# Designing a helical minibinder against RNA polymerase subunit Rpo11

The site posed a problem of mixed chemistry: nonpolar side chains from helices and strands lay among lysines, arginines and acidic residues. A binder had to cover the greasy surface without stranding the charges around it. The target was DNA-directed RNA polymerase subunit Rpo11 from the DPANN group of archaea, possibly a single domain of it. All structures and binding outcomes here were computed predictions, not measured results.

Target sequence: MEAVVIEESPKKLIVELRGESHTLMNVLKHKLWENEKVKIATYHINHPLIGIPQLIVETDGSLKPRKAISDAAEKIKKDVDKFRTSFEKA

Starting 90-residue binder: SESKESKKEKKLRGLIEGARLVIIIAQIFIEAKRNGGVDEEEVKEVIELLKELKALFKAIIENIDGEDDKKVLKKLIEVLEELIEILEKN

The binder faced the site mainly with its first two helices and the loop between them.

## 1. Asn35Arg, Leu49Ile, Leu56Ile, Asn63His

In the starting binder, Asn35 had no steady partner. On helix 2, Leu49 touched target Ala73, Glu74 and Lys77, Leu56 touched Lys77, Val80, Asp81 and Arg84, and Asn63 met Phe87. The design was strongly favored by the calculation and became the current lead. Arg35 reached target Val5, His63 shifted to Glu88, and both isoleucines kept the leucines' partners. Binder Ile25 and Ile28 gained target Leu28 and Ile69, respectively, suggesting a better-seated helix 1, though no single substitution could be credited.

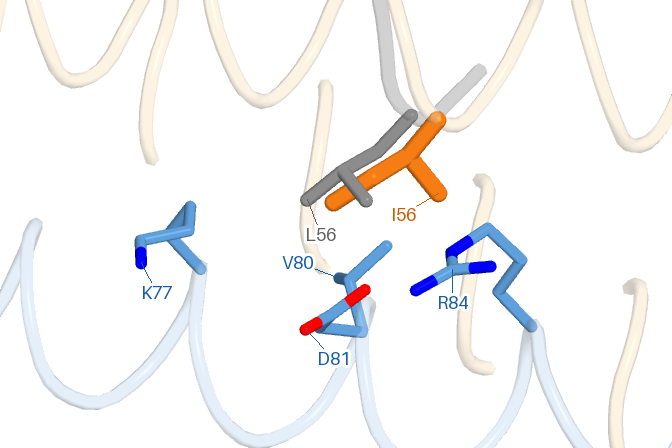
Leu56Ile beside target Lys77, Val80, Asp81 and Arg84, with the old side chain gray, the new one orange and target residues blue. In every panel, a dashed line is a polar contact in that particular model; the text goes by what most predictions agree on, which may be fewer bonds.

## 2. Ile28Phe

Binder Ile28, on helix 1, nestled against target Val15, Leu17 and Ile69. Predicted affinity was much lower with phenylalanine. The ring kept Val15 but traded the others for Val5, Leu13 and Arg66, and nearby binder residues lost contacts. It was probably the wrong shape for this aliphatic pocket.

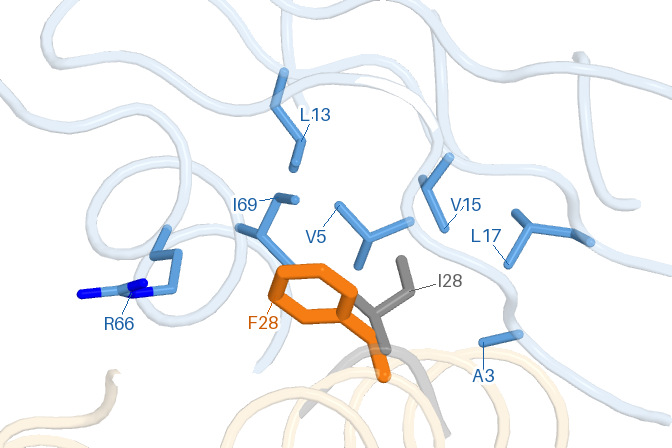
Ile28Phe among target Leu13, Val15, Leu17, Arg66 and Ile69.

## 3. Glu31Gln

Binder Glu31 lay along target strand residues Ala3, Val4 and Val5, hydrogen-bonding to the Val5 backbone. The amide scored below the current lead. Gln31 only grazed Ala3 and Val5, and the bond was gone. A carboxylate, the stronger acceptor, likely held the strand better.

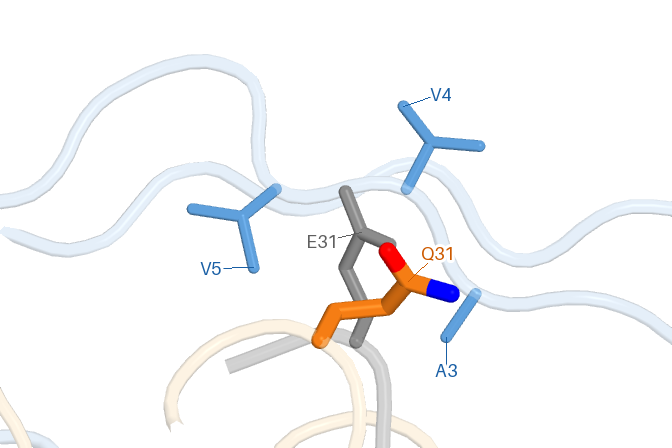
Glu31Gln next to target Ala3, Val4 and Val5.

## 4. Lys8Met, Glu17Met, Ile28Leu

On binder helix 1, Lys8 touched target Phe87, Glu17 touched Leu24, and Ile28 occupied its pocket. Predicted binding was sharply reduced. Met8 kept Phe87 and Met17 moved to target Val27, while the new leucine retained only Val15 and binder Glu31 lost its backbone bond. The pocket may have needed isoleucine's particular branching, but the methionines could also have contributed.

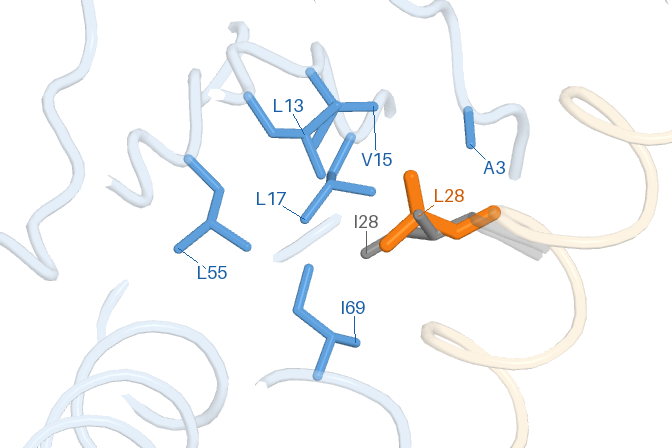
Ile28Leu with target Val15, Leu17, Leu55 and Ile69.

## 5. Arg20Gln, Ile24Arg, Phe29Met, Ala59Val

Binder Arg20 touched target Leu24, and Ile24 covered Met1, Leu17, Glu20 and Leu24. Binder Phe29 rested against Arg66 and Ser70, while Ala59 skimmed Arg84 and Glu88. The set was predicted to be very damaging. Gln20 kept its neighbor and Val59 met Arg84, but Met29 found no steady partner. Arg24 formed a salt bridge with target Glu20 while abandoning the nonpolar residues, probably a poor exchange.

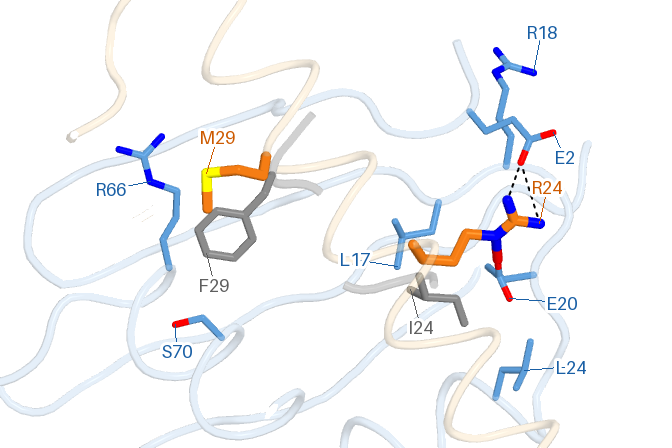
Ile24Arg and Phe29Met near target Leu17, Glu20, Leu24, Arg66 and Ser70.

## 6. Glu42Met

Glu42, early in binder helix 2, formed salt bridges with target Lys64 and Arg66. Methionine scored far below it. Met42 still lay against Arg66 and reached Lys67, but it could not balance their charge, which likely explained the loss.

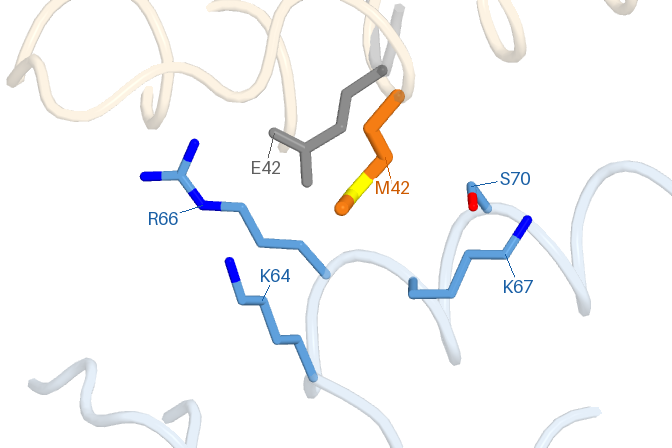
Glu42Met facing target Lys64, Arg66, Lys67 and Ser70.

## 7. Lys8Met, Glu42Met, Ala59Asn

In the current lead, Lys8 touched target Phe87, Glu42 paired with Lys64 and Arg66, and Ala59 brushed Arg84 and Glu88. The calculation strongly disfavored this design. The binder could not be placed reliably, so new contacts could not be read. The result was consistent with the cost of Glu42Met alone.

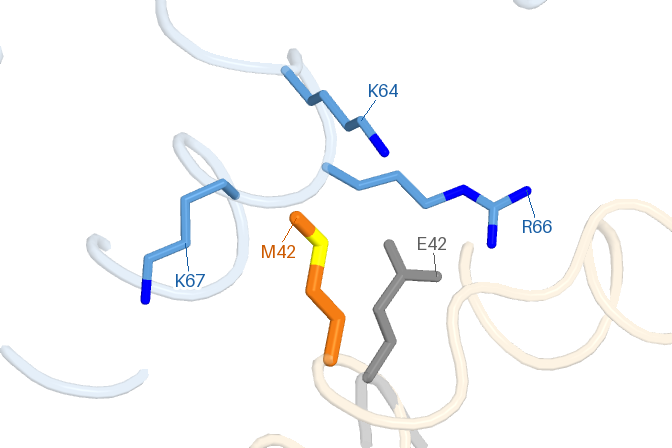
Glu42Met with target Lys64, Arg66 and Lys67.

## 8. Phe29Ile, Leu53Phe, Phe57Glu

Binder Phe29 lay against target Arg66 and Ser70, while Leu53 and Phe57 on helix 2 both touched Val80. Predicted affinity was far lower. Phe53 extended to target Ile76 and Lys77, but Ile29 kept only a glancing contact with Arg66 and Glu57 had no steady partner. Binder Leu15 also lost Phe83 and Phe87, so the changed bulk and charge may have shifted the helices.

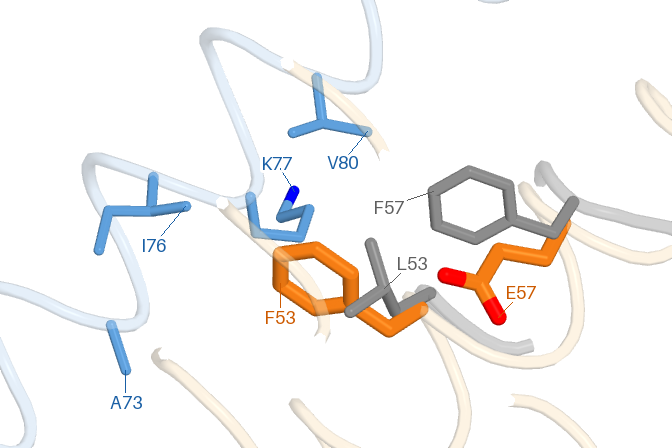
Leu53Phe and Phe57Glu near target Ala73, Ile76, Lys77 and Val80.

## 9. Arg20Asn, Val22Phe, Glu42Met, Glu45Asp

Binder Arg20 touched target Leu24, and Val22 touched Ala73 and Ile76. Binder Glu42 paired with Lys64 and Arg66, and Glu45 with Lys67, close to the like-charged Asp71. The design scored well below the current lead, with no trustworthy binding arrangement. Removing Glu42 was again a plausible cause, leaving the other substitutions' effects unresolved.

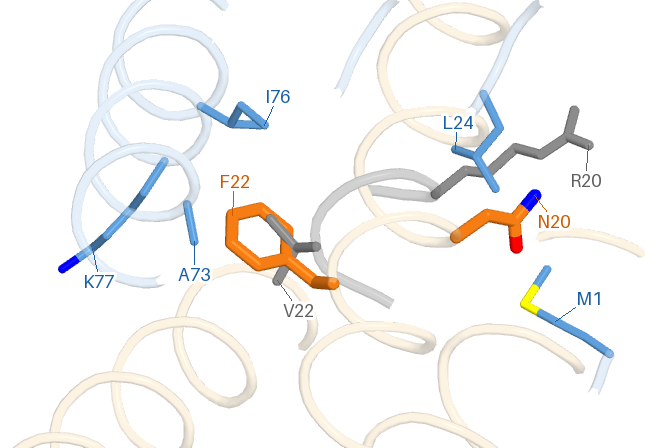
Val22Phe and Arg20Asn with target Leu24, Ala73, Ile76 and Lys77.

## 10. Gln27His

Binder Gln27, on helix 1, touched the target's N-terminal Met1. Predicted binding was improved, and this design became the current lead. His27 kept the same partner, while binder Arg35 gained a salt bridge with target Glu8. The flat ring may have suited methionine, but the contacts did not clearly explain the gain.

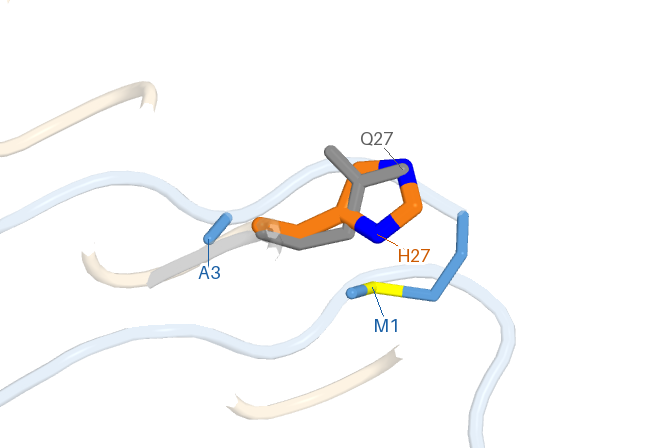
Gln27His beside target Met1 and Ala3.

## 11. His27Tyr, Phe29Glu, Val46Thr, Leu53Arg

Binder His27 met target Met1, Phe29 met Arg66 and Ser70, Val46 grazed Ser70, and Leu53 touched Lys77 and Val80. The combination was heavily disfavored by the calculation, and its placement on the target was uncertain. Charging two nonpolar positions may have been costly, especially with Arg53 introduced near target Lys77.

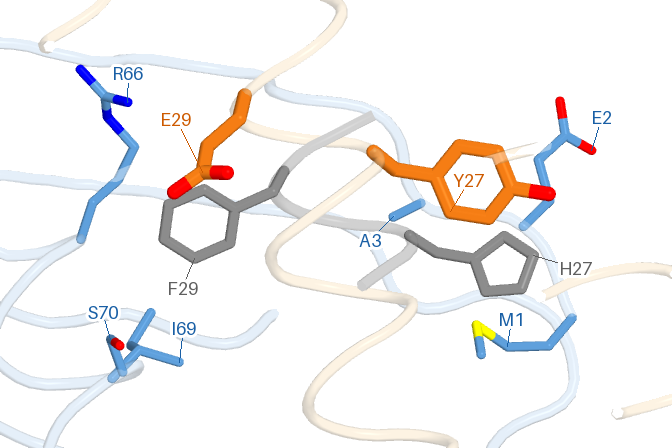
His27Tyr and Phe29Glu near target Met1, Ala3, Arg66 and Ser70.

## 12. Leu15Ile, His27Asn, Arg35Glu

Binder Leu15 spanned target Val80, Phe83 and Phe87. His27 touched Met1, and Arg35 touched Val5 and paired with target Glu8. Predicted affinity was lower. Asn27 kept Met1, but Ile15 lost Phe87 and Glu35 had no steady contact. Both the altered branching and the reversed charge could have contributed.

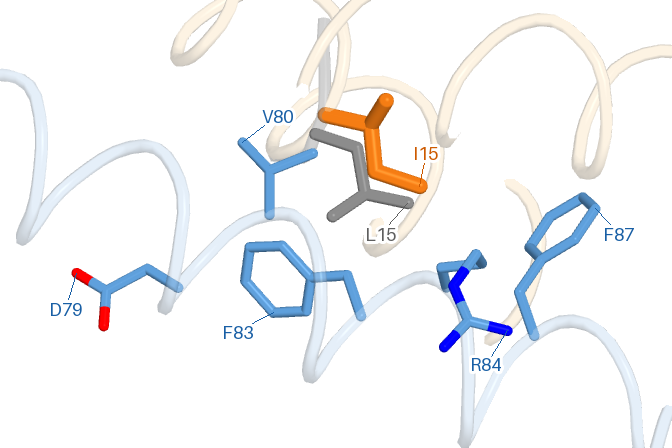
Leu15Ile with target Val80, Phe83 and Phe87.

## 13. Leu12Ile, Leu21Glu, Ile24Leu

Binder Leu12 touched target Phe87, Leu21 sat among Leu24, Val27, Leu28 and Ile76, and Ile24 covered Met1, Leu17, Glu20 and Leu24. These substitutions were predicted to be damaging. Ile12 kept its partner, while the leucine at binder position 24 exchanged target Met1 and Leu24 for Leu28. Glu21 lost target Leu28 and put a carboxylate in nonpolar surroundings, the likeliest penalty.

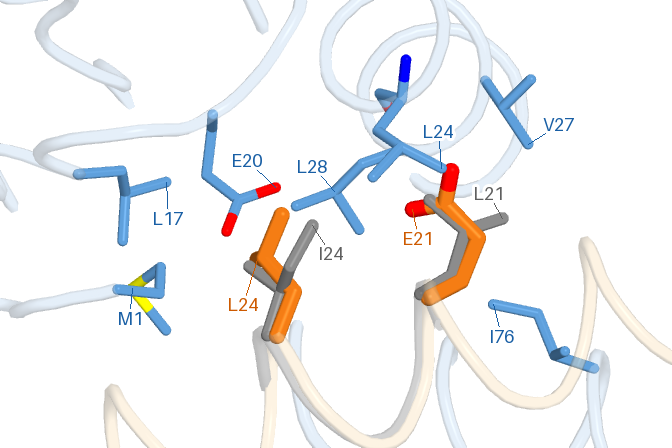
Ile24Leu and Leu21Glu among target Leu17, Leu24, Val27, Leu28 and Ile76.

## 14. Gly37Ser

Gly37, in the binder's connecting loop, hydrogen-bonded through its backbone to target Arg66. Serine was predicted to be tolerated, with no clear gain, and was not carried forward. The bond persisted, presumably because it required no particular side chain.

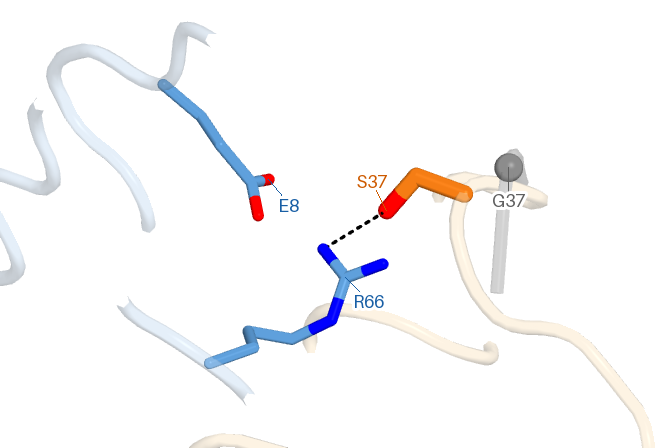
Gly37Ser near target Glu8 and Arg66.

## 15. Lys8Arg, Lys11Leu, Gly14Lys

Early in binder helix 1, Lys8 touched target Phe87, Lys11 touched Phe83 and Phe87, and Gly14 had no steady partner. The set was predicted to be advantageous and became the current lead. Arg8 lay against target Phe87 and Ala90 and hydrogen-bonded to their backbones, Leu11 added Ser86, and Lys14 reached Phe83. Together they probably covered the target's exposed aromatic rings more fully while securing the end of its helix.

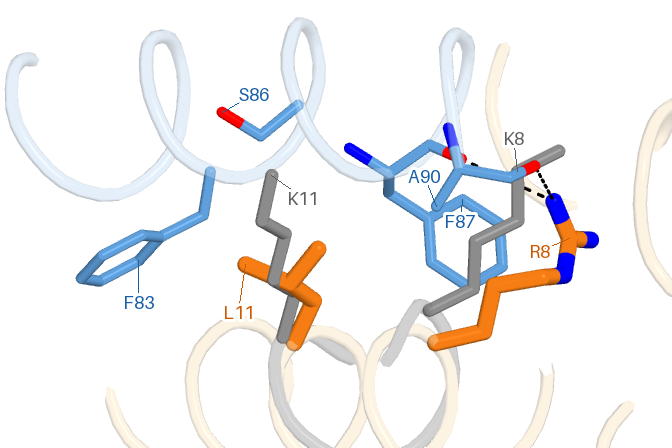
Lys11Leu and Lys8Arg with target Phe83, Ser86, Phe87 and Ala90.

## 16. Leu12Arg

Binder Leu12 now only brushed target Phe87. With arginine, predicted binding was essentially unchanged, and leucine was retained. Arg12 made the same marginal contact, suggesting a peripheral position.

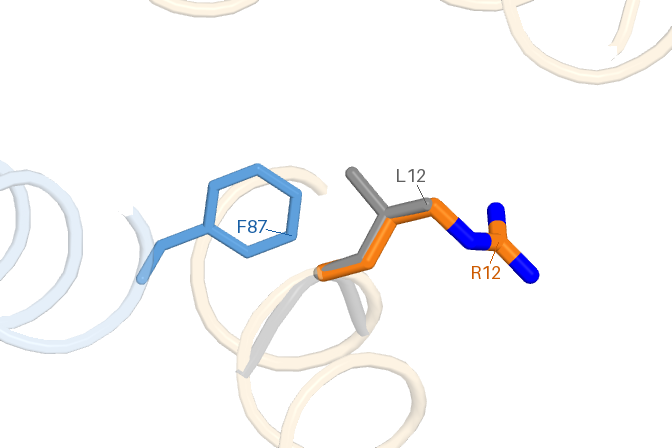
Leu12Arg beside target Phe87.

## 17. Glu17Pro, His27Phe, Ile56Arg

Binder Glu17 touched target Val27, His27 touched Met1, and Ile56 lay against Val80, Asp81 and Arg84. Predicted binding was greatly reduced. Phe27 kept Met1, and Pro17 only grazed target Leu24. Arg56 gained a salt bridge with Asp81 but sat near the positive Arg84. Repulsion there, or proline distorting helix 1, could have outweighed the new pairing; binder positions 8, 11 and 14 all lost contacts.

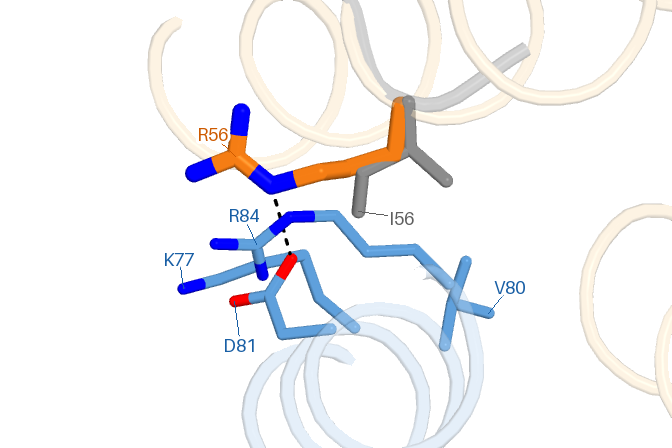
Ile56Arg with target Lys77, Val80, Asp81 and Arg84.

## 18. Lys14Leu, Leu15Val, Ile28Phe

Binder Lys14 touched target Phe83, Leu15 spanned Val80, Phe83, Arg84 and Phe87, and Ile28 met Val15, Leu17 and Ile69. The design scored far below the current lead. Leu14 kept Phe83, but the shorter valine lost Arg84 and Phe87. Phe28 shifted from target Leu17 toward Leu13 and Arg66, and binder Glu31 lost Val4 and Val5, again suggesting that the ring fitted poorly.

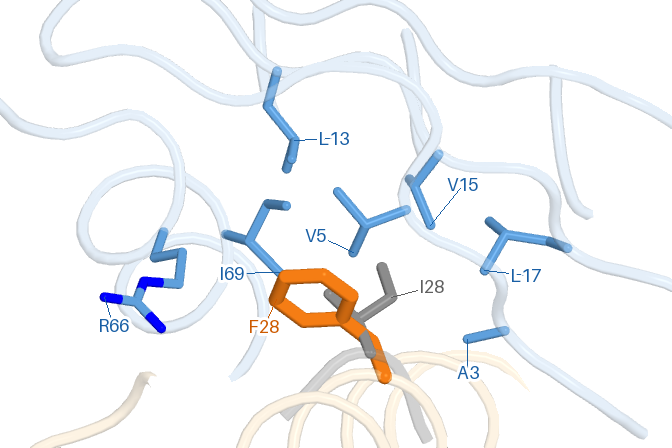
Ile28Phe among target Val5, Leu13, Val15, Leu17, Arg66 and Ile69.

## 19. Lys4Met, Arg8Glu, Leu11Ile, Arg20Lys

Binder Lys4 skimmed target Ala90, and Arg8 bonded to the Phe87 and Ala90 backbones. Binder Leu11 touched Phe83, Ser86 and Phe87, and Arg20 touched Leu24. The calculation disfavored the set. Ile11 and Lys20 kept their partners, while Met4 had no steady one. Glu8 on the binder still touched Phe87 but lost the hydrogen bonds, probably because a carboxylate cannot donate to backbone carbonyls.

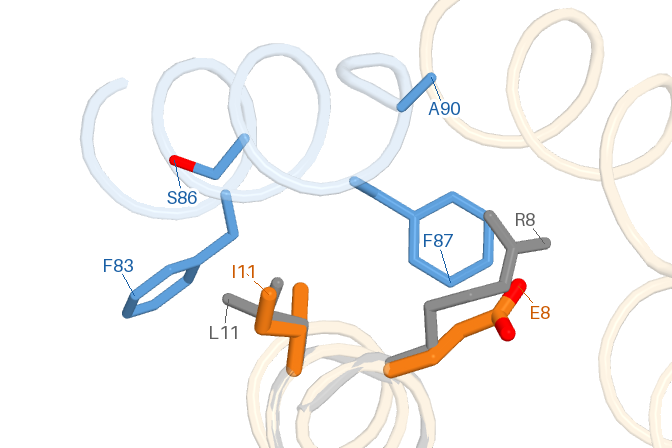
Leu11Ile and Arg8Glu near target Phe83, Ser86, Phe87 and Ala90.

## The final design and the target's preferences

Design 15 was the best overall, with a confidently modelled interface and predicted affinity far higher than the start. It carried Lys8Arg, Lys11Leu, Gly14Lys, Gln27His, Asn35Arg, Leu49Ile, Leu56Ile and Asn63His.

Final sequence: SESKESKREKLLRKLIEGARLVIIIAHIFIEAKRRGGVDEEEVKEVIEILKELKAIFKAIIEHIDGEDDKKVLKKLIEVLEELIEILEKN

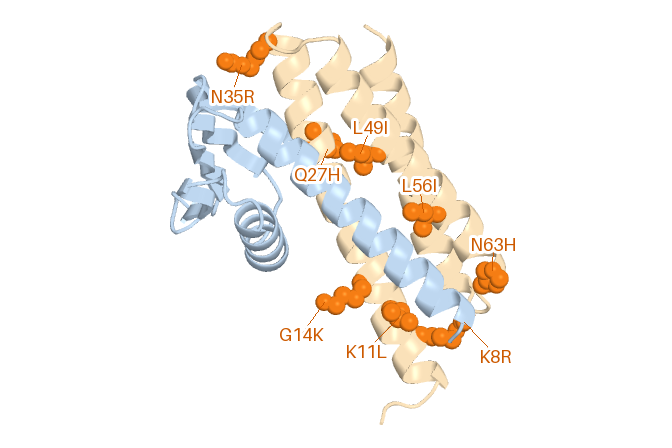
The whole final complex, with the target pale blue, the binder pale orange and side chains differing from the start as orange spheres.

The predictions favored an aliphatic center: binder Leu21, Ile24, Ile25 and Ile28 against target Val15, Leu17, Leu24, Leu28, Ile69 and Ile76, flanked by binder Ile49, Leu53 and Ile56 along the target's last helix. Around target Phe83 and Phe87, they favored leucines at binder positions 11 and 15, with Lys14 alongside and Arg8 as a hydrogen-bond donor. Binder Phe29 against Arg66 and Arg35 near Val5 were also retained, though all these preferences except Ile28 rested on grouped substitutions or modelled contacts.

Single substitutions gave the clearest guidance. The calculations favored binder Glu42 facing target Lys64 and Arg66, Glu31 at the Val5 backbone, His27 beside Met1, and isoleucine over phenylalanine at position 28, while positions 12 and 37 tolerated the changes tried. They argued against neutralizing either glutamate and, less directly, against shortening Leu15, putting proline in helix 1 or placing charges in the nonpolar center, even where a new salt bridge formed.